# Changing a nanobody against acylphosphatase

Target acylphosphatase: MTAKNVLYSGRVQGVGFRYSTKRIASGFDVTGWIKNLPDGRVELLAQALEADELEAFLEDIQQSSLSSHIRQREVNAIAAQPNLRGFSILRD

Starting nanobody: EVQLVESGGGVVQPGGSLRLSCVASRIDDGFDRMAWYRQTPGNQRDWLATISYEGNANYADSVKGRFTVSRDNAKNTVYLQMNSLRPEDTALYYCRDGLYDYWGQGTLVTVSS

Here is the predicted structure of the unmutated complex.
């Protein structure tokens, strides 16, 4: 189980970023969540059993139509998070 | 509801090729990203490839350059072309629609001399 936290900067709120990311996640066996931050960034937490699947999910985001909205991303490896089921959009 | 049916498995020699098919029988709002996995007895399933509706694909490192995923959206079908097959590619191969967490029954590929 491998996990990453990703912070997206740019024109990432109000453009369907979280919805599009959840659609992309459906192509992979990933768990986690995505939410808007008060500072205008979007935060993604994603987990997968295998590292190359997790990296492919993140690369798919960068290859998608979302790429034109992303000015910067910060990718941090984190410990796997317990009790995550599915992939959810968080409101807060 | 989606039903997924894989086919095209069989027995091949090392170095051989096979083409697998996955047909989706009912697609109301799914059939966007589709993926291939494989599993050997007693092990977790391995992700192999994912393809977007537009045909953009991502591959596991273990199969990159040997396997190619493609799709025919008019036929609701996804394909996996497997070349340069090795004995370690022996597994049950599944397609998946992750939007509803649907899996097919699998098609068996055996690579042996």
């Amino acid at each position: 189980m491998t996990a990453k936290n990703v912070l997206y900067s740019g024109r990432v709120q109000g453009v369907g970023f979280r919805y599009s990311t959840k659609r992309i996640a459906s192509g992979f066996d990933v768990t986690g969540w995505i939410k808007n931050l008060p500072d205008g960034r979007v935060e993604l937490l994603a987990q997968a059993l295998e590292a190359d699947e997790l990296e492919a999910f993140l690369e798919d985001i960068q290859q998608s139509s979302l790429s034109s909205h992303i000015r910067q991303r910060e990718v941090n490896a984190i410990a796997a998070q317990p009790n995550l089921r599915g992939f959810s959009i968080l409101r807060d | 509801e989606v039903q997924l049916v894989e086919s095209g498995g069989g027995v091949v020699q090392p170095g051989g090729s096979l083409r697998l098919s996955c047909v989706a029988s009912r697609i109301d709002d799914g059939f966007d990203r589709m993926a291939w996995y494989r599993q050997t007895p007693g092990n977790q399933r391995d992700w192999l490839a994912t393809i977007s509706y537009e045909g953009n694909a991502n591959y596991a490192d273990s199969v990159k350059g040997r396997f190619t995923v493609s799709r025919d959206n008019a036929k609701n079908t996804v394909y996996l072309q497997m070349n340069s097959l090795r004995p370690e590619d022996t597994a049950l191969y599944y397609c998946r629609d992750g939007l509803y967490d649907y899996w097919g029954q699998g098609t068996l590929v055996t690579v042996s001399s």

All structures and binding effects described here are computed rather than measured.

## Mutant 1: R33T

Problem: Binder R33, in CDR1, rests against target I24 and G27 and forms a salt bridge with target D60. Is R33T better, worse or a tie?

Solution: Far worse, by prediction. No reliable bound arrangement emerges, probably because threonine is too short to reach target D60. The starting design remains the baseline.

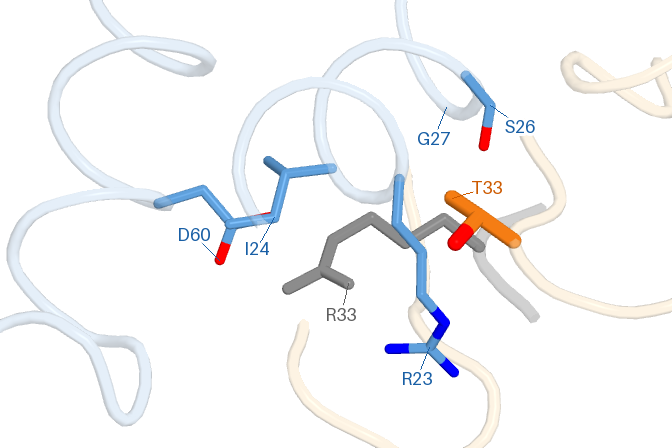
R33T beside target I24, G27 and D60, with the old side chain gray, the new one orange and target residues blue. The close-ups each come from a single predicted structure, whose polar contacts are dashed; only those that persist from model to model count as bonds in the text.

## Mutant 2: N58K/R96T

Problem: Binder N58 (CDR2) touches target A56. Binder R96 (CDR3) contacts target D29 and hydrogen-bonds to the backbone of target F28. Does N58K/R96T make the association less stable?

Solution: Yes, the predicted association is much less stable, with no dependable placement. Losing the arginine's contacts may matter, but the two changes cannot be judged separately. Neither is kept.

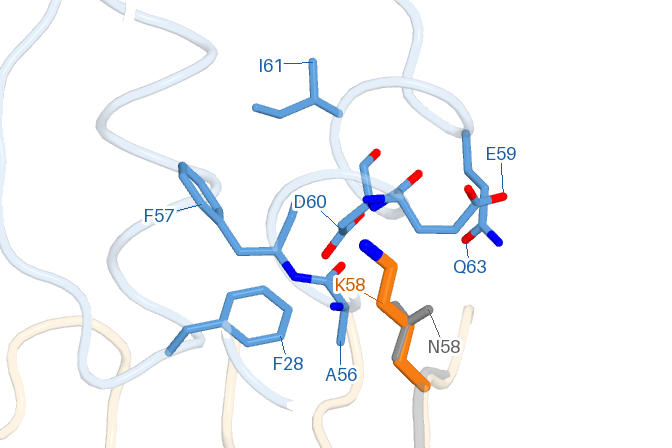
N58K, overlaid on the baseline pose, near target A56, E59 and D60.

## Mutant 3: R33W

Problem: Binder R33 spans target I24, G27 and D60. How does R33W affect recognition of the target?

Solution: Predicted recognition suffers greatly, and the binder's position becomes uncertain. Tryptophan gives up the salt bridge and may be too bulky to fit against the target helices. The baseline stands.

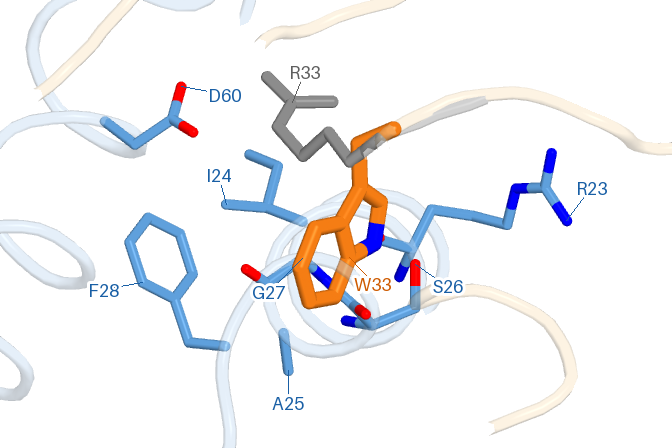
R33W, overlaid on the baseline pose, near target I24, G27 and D60.

## Mutant 4: D32K

Problem: Binder D32, in CDR1, forms a salt bridge with target R23. Could D32K weaken the interaction?

Solution: Yes, it is predicted to weaken it severely, and no convincing complex results. The charge reversal probably turns attraction to target R23 into repulsion. Binder D32 stays.

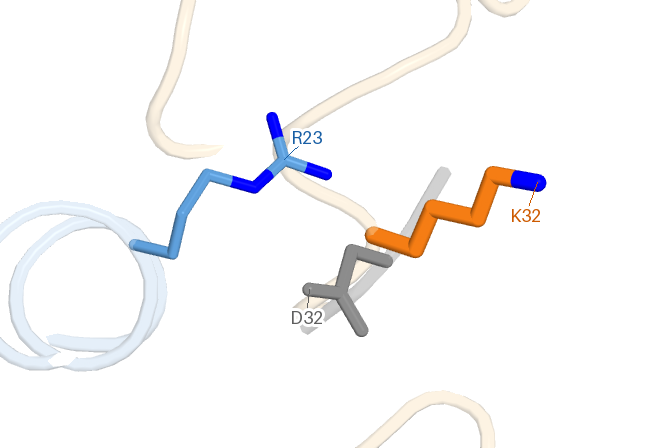
D32K, overlaid on the baseline pose, beside target R23.

## Mutant 5: N58Y

Problem: Binder N58 contacts only target A56. Which tag fits N58Y: better, worse or tie?

Solution: Better, by a large predicted margin. Tyrosine lies against target A56, E59, D60 and Q63 and hydrogen-bonds to that D60. Its ring probably covers helix surface that asparagine cannot reach, while its hydroxyl suits the acidic surroundings. A close approach between two acids, binder D46 and target E50, also disappears. This mutant becomes the baseline.

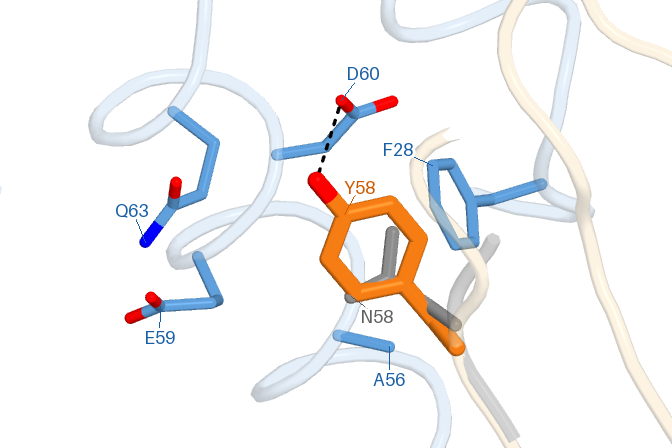
N58Y with target A56, E59, D60 and Q63.

## Mutant 6: R33Y

Problem: Binder R33 still touches target I24 and G27 and pairs with target D60. Does R33Y make the association less stable?

Solution: No, computed stability is about the same. Tyrosine contacts target R23, I24, G27 and D60, replacing the salt bridge with a hydrogen bond. Broader packing plausibly offsets the lost charge attraction. The baseline keeps its arginine.

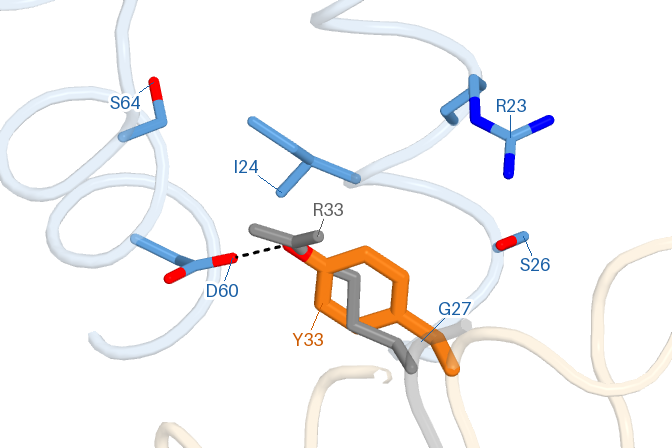
R33Y with target R23, I24, G27 and D60.

## Mutant 7: N56R

Problem: Binder N56, in CDR2, only grazes target Q63. What does N56R do to recognition?

Solution: Predicted recognition improves. The longer arginine makes fuller contact with target Q63, and its positive charge probably suits this acidic helix. The gain comes even though binder D46 again lies near target E50. N56R joins N58Y in the baseline.

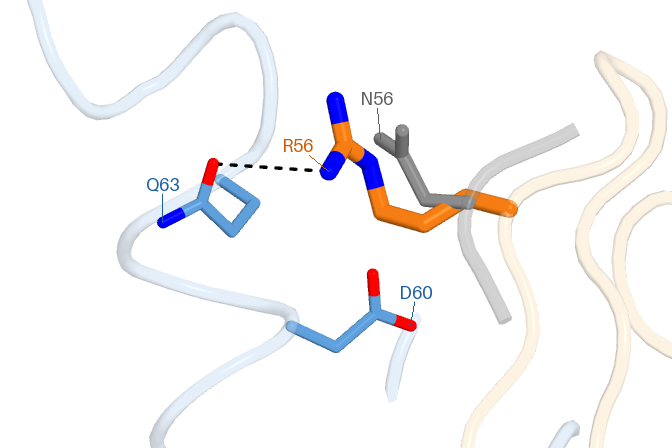
N56R near target D60 and Q63.

## Mutant 8: D32G/R96G

Problem: Binder D32 now just brushes target R23. Binder R96 hydrogen-bonds to the target's F28 backbone and lies against target D29, forming a salt bridge. Could D32G/R96G weaken the interaction?

Solution: Yes, a large weakening is expected, and the binder has no trustworthy placement. Two glycines remove charged side chains and may loosen CDR1 and CDR3, though either change could dominate. Both are discarded.

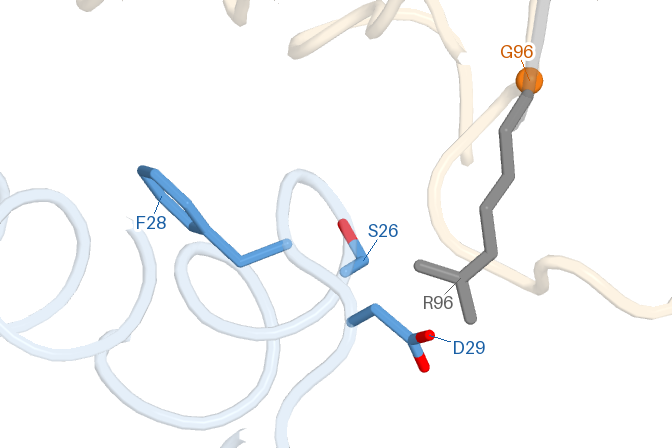
R96G near target S26, F28 and D29.

## Mutant 9: Y58I

Problem: Binder Y58 covers target A56, E59 and D60, hydrogen-bonding to the last. Would you tag Y58I better, worse or tie?

Solution: Much worse in the prediction. Isoleucine touches target F28, A56 and E59 but misses target D60. The binder's framework also loses contacts with target L49 and D52. Hydrophobic bulk alone seems unable to replace tyrosine's reach and hydroxyl, and the baseline holds.

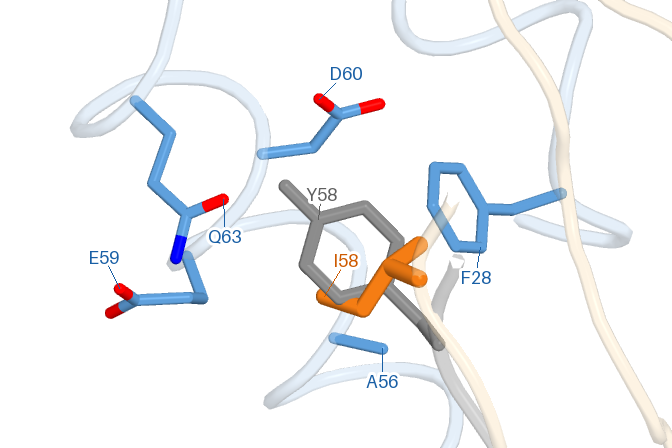
Y58I with target F28, A56, E59 and D60.

## Mutant 10: R56Q/R96L

Problem: Binder R56 leans on target Q63, while binder R96 engages target F28 and D29. Does R56Q/R96L destabilise the association?

Solution: Yes, the modelled association becomes far less stable. Neither new residue keeps a consistent target contact. Removing two positive charges facing an acidic surface is a likely cause, though their shares are unknown. Both arginines stay.

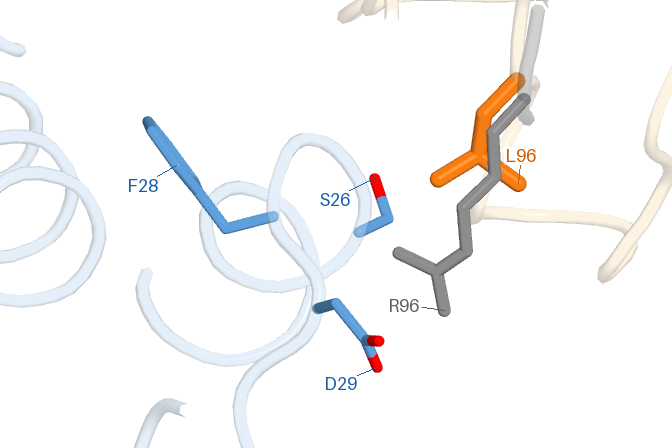
R96L near target S26, F28 and D29.

## Mutant 11: Y58T

Problem: Binder Y58 lies along target A56, E59 and D60. How does recognition respond to Y58T?

Solution: It is predicted to suffer badly. Threonine only skims target F28 and A56. It has a hydroxyl, but apparently on too short a side chain to preserve the hydrogen bond to target D60. The baseline is unchanged.

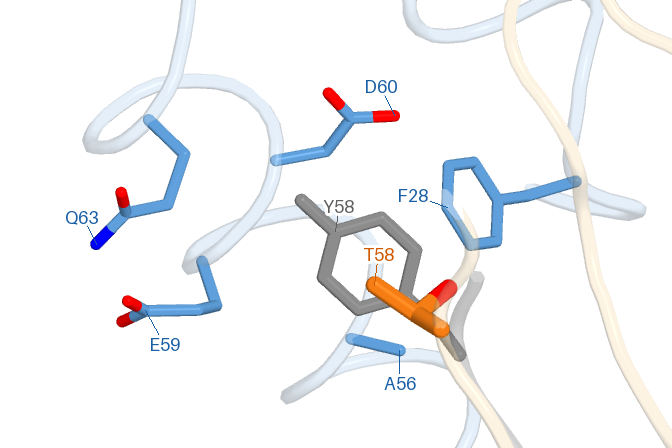
Y58T with target F28, A56 and D60.

## Mutant 12: R33Y

Problem: In a baseline that now includes N56R, binder R33 contacts target I24 and G27 and forms a salt bridge with target D60. Could R33Y weaken the interaction here?

Solution: Unlikely; it is predicted to strengthen it. Tyrosine again meets target R23, I24, G27 and D60 and hydrogen-bonds to that aspartate. The same change ties without N56R, so context matters. In this mutant, binder R56 forms a salt bridge with target D60, perhaps letting tyrosine add packing without leaving that charge unpaired. R33Y enters the baseline.

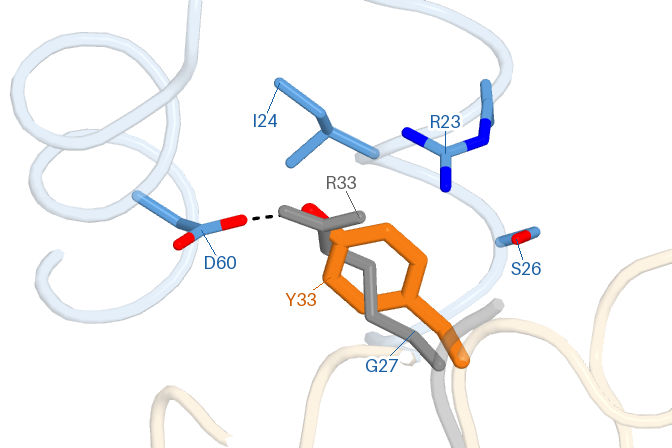
R33Y among target R23, I24, G27 and D60.

## Mutant 13: Y33F/R56L

Problem: Binder Y33 touches target R23, I24 and G27 and hydrogen-bonds to target D60. Binder R56 pairs with the same aspartate and contacts target Q63 and S64. Is Y33F/R56L better, worse or a tie?

Solution: Worse, by a wide computed margin. Phenylalanine keeps the ring contacts without the hydrogen bond, and leucine scarcely reaches target D60 and Q63. Binder Y58 loses its hydrogen bond too. Stripping target D60 of three polar partners probably explains the drop, but neither change is isolated. Neither is carried forward.

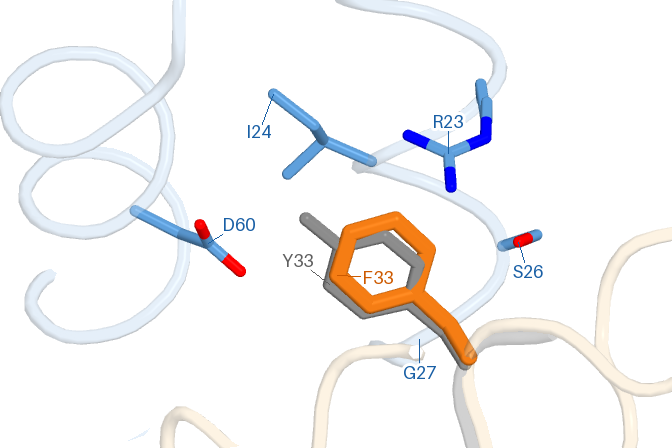
Y33F with target R23, I24, G27 and D60.

## Mutant 14: Y53F/L99R

Problem: Binder Y53 (CDR2) lightly touches target R23, and binder L99 (CDR3) grazes target S26. Does Y53F/L99R make the association less stable?

Solution: No, the predicted association becomes more stable. Phenylalanine still only brushes target R23, whereas arginine settles against target S26. Binder G98 gains a backbone-to-backbone hydrogen bond with that serine, and binder D32 gains packing against target R23. A better-seated CDR3 may explain the gain, but credit belongs to the pair. Both join the baseline.

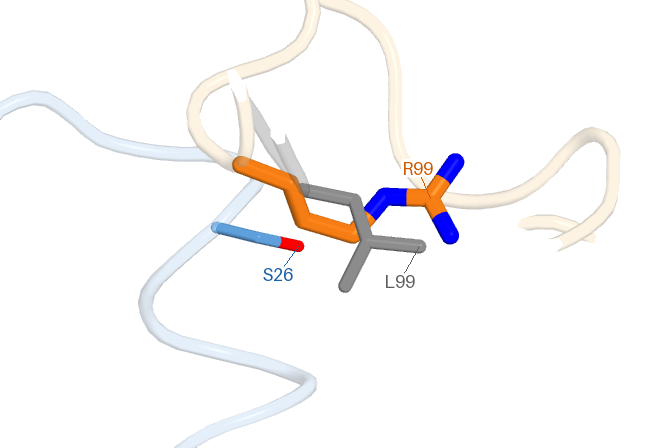
L99R beside target S26.

## Mutant 15: Y58D

Problem: Binder Y58 retains its contacts with target A56, E59 and D60, including the hydrogen bond. What is the effect of Y58D on recognition?

Solution: Modelled recognition suffers sharply. Aspartate gives up the ring contacts and places a negative charge near target D60, probably repelling it. Binder Y33 also loses packing against target D60, as does binder R56 against target Q63. Tyrosine stays.

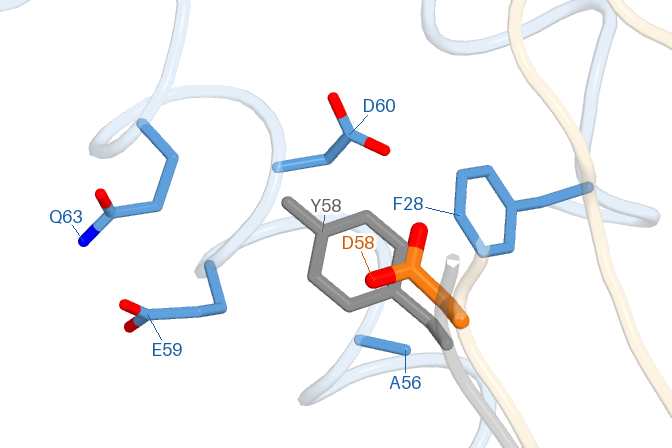
Y58D near target A56, E59, D60 and Q63.

## Mutant 16: R56E

Problem: Binder R56 forms a salt bridge with target D60 and rests on target Q63 and S64. Could R56E weaken the interaction?

Solution: Yes, it is expected to weaken it. Glutamate finds no lasting target contact, plausibly because its charge is unwelcome beside target D60. The baseline keeps arginine.

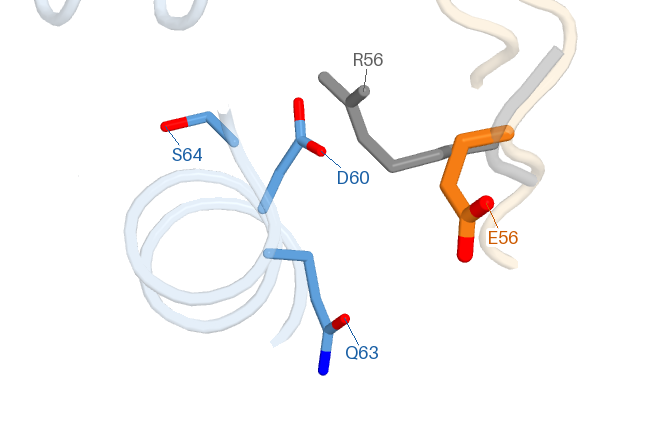
R56E near target D60, Q63 and S64.

## Mutant 17: G98S

Problem: Binder G98, in CDR3, shares a backbone-to-backbone hydrogen bond with target S26. Which tag suits G98S: better, worse or tie?

Solution: Worse, by prediction. Serine keeps that bond, rests against target S26 and adds hydrogen bonds to the backbones of target S26 and F28. Binder D32 loses packing against target R23, but the contacts do not clearly explain the decline. Glycine stays.

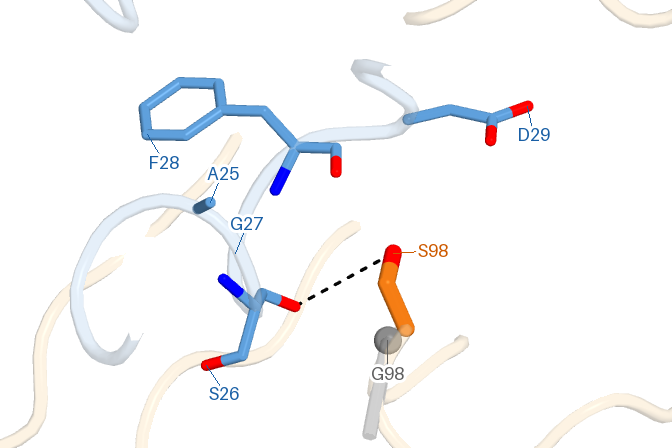
G98S with target S26, G27 and F28.

## The R33Y/Y53F/N56R/N58Y/L99R design

Mutant 14 is the best design overall and is predicted to bind far better than the starting nanobody.

Its sequence: EVQLVESGGGVVQPGGSLRLSCVASRIDDGFDYMAWYRQTPGNQRDWLATISFEGRAYYADSVKGRFTVSRDNAKNTVYLQMNSLRPEDTALYYCRDGRYDYWGQGTLVTVSS

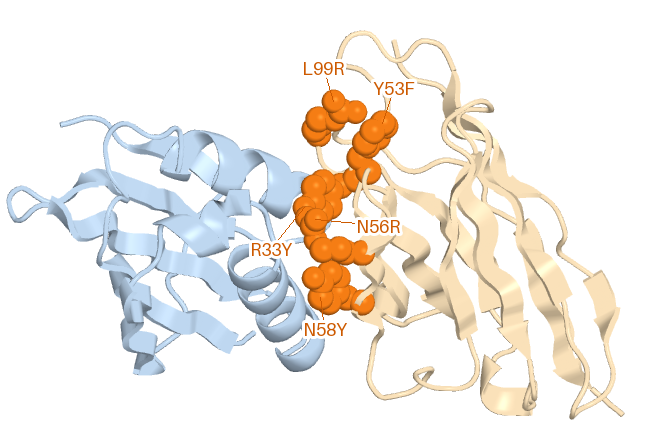
The final complex, with the target pale blue, the binder pale orange and side chains that differ from the start as orange spheres.

## What this target wants from a binder

The predictions favor surrounding target D60 with long side chains that offer both packing and a polar partner: tyrosines at binder positions 33 and 58, and arginine at 56. Tyrosine at 58 brings the largest predicted gain, while tyrosine at 33 helps once that arginine is present.

Around this centre, they favor binder D32 facing target R23, and glycine at binder 98 against the target's S26 backbone. Binder F53 and R99 are supported only as a pair. Binder R96 seems worth keeping, although it is never changed alone and is not among the final design's steady contacts. Binder Y37, W47 and T50 together cover target G27 to D29 and the helix around target E53, but their alternatives are untested.

The predictions disfavor acids at binder 56 or 58, short side chains at 58, threonine or tryptophan at 33, lysine at 32 and serine at 98. They also argue against replacing the polar partners of target D60 with purely hydrophobic side chains.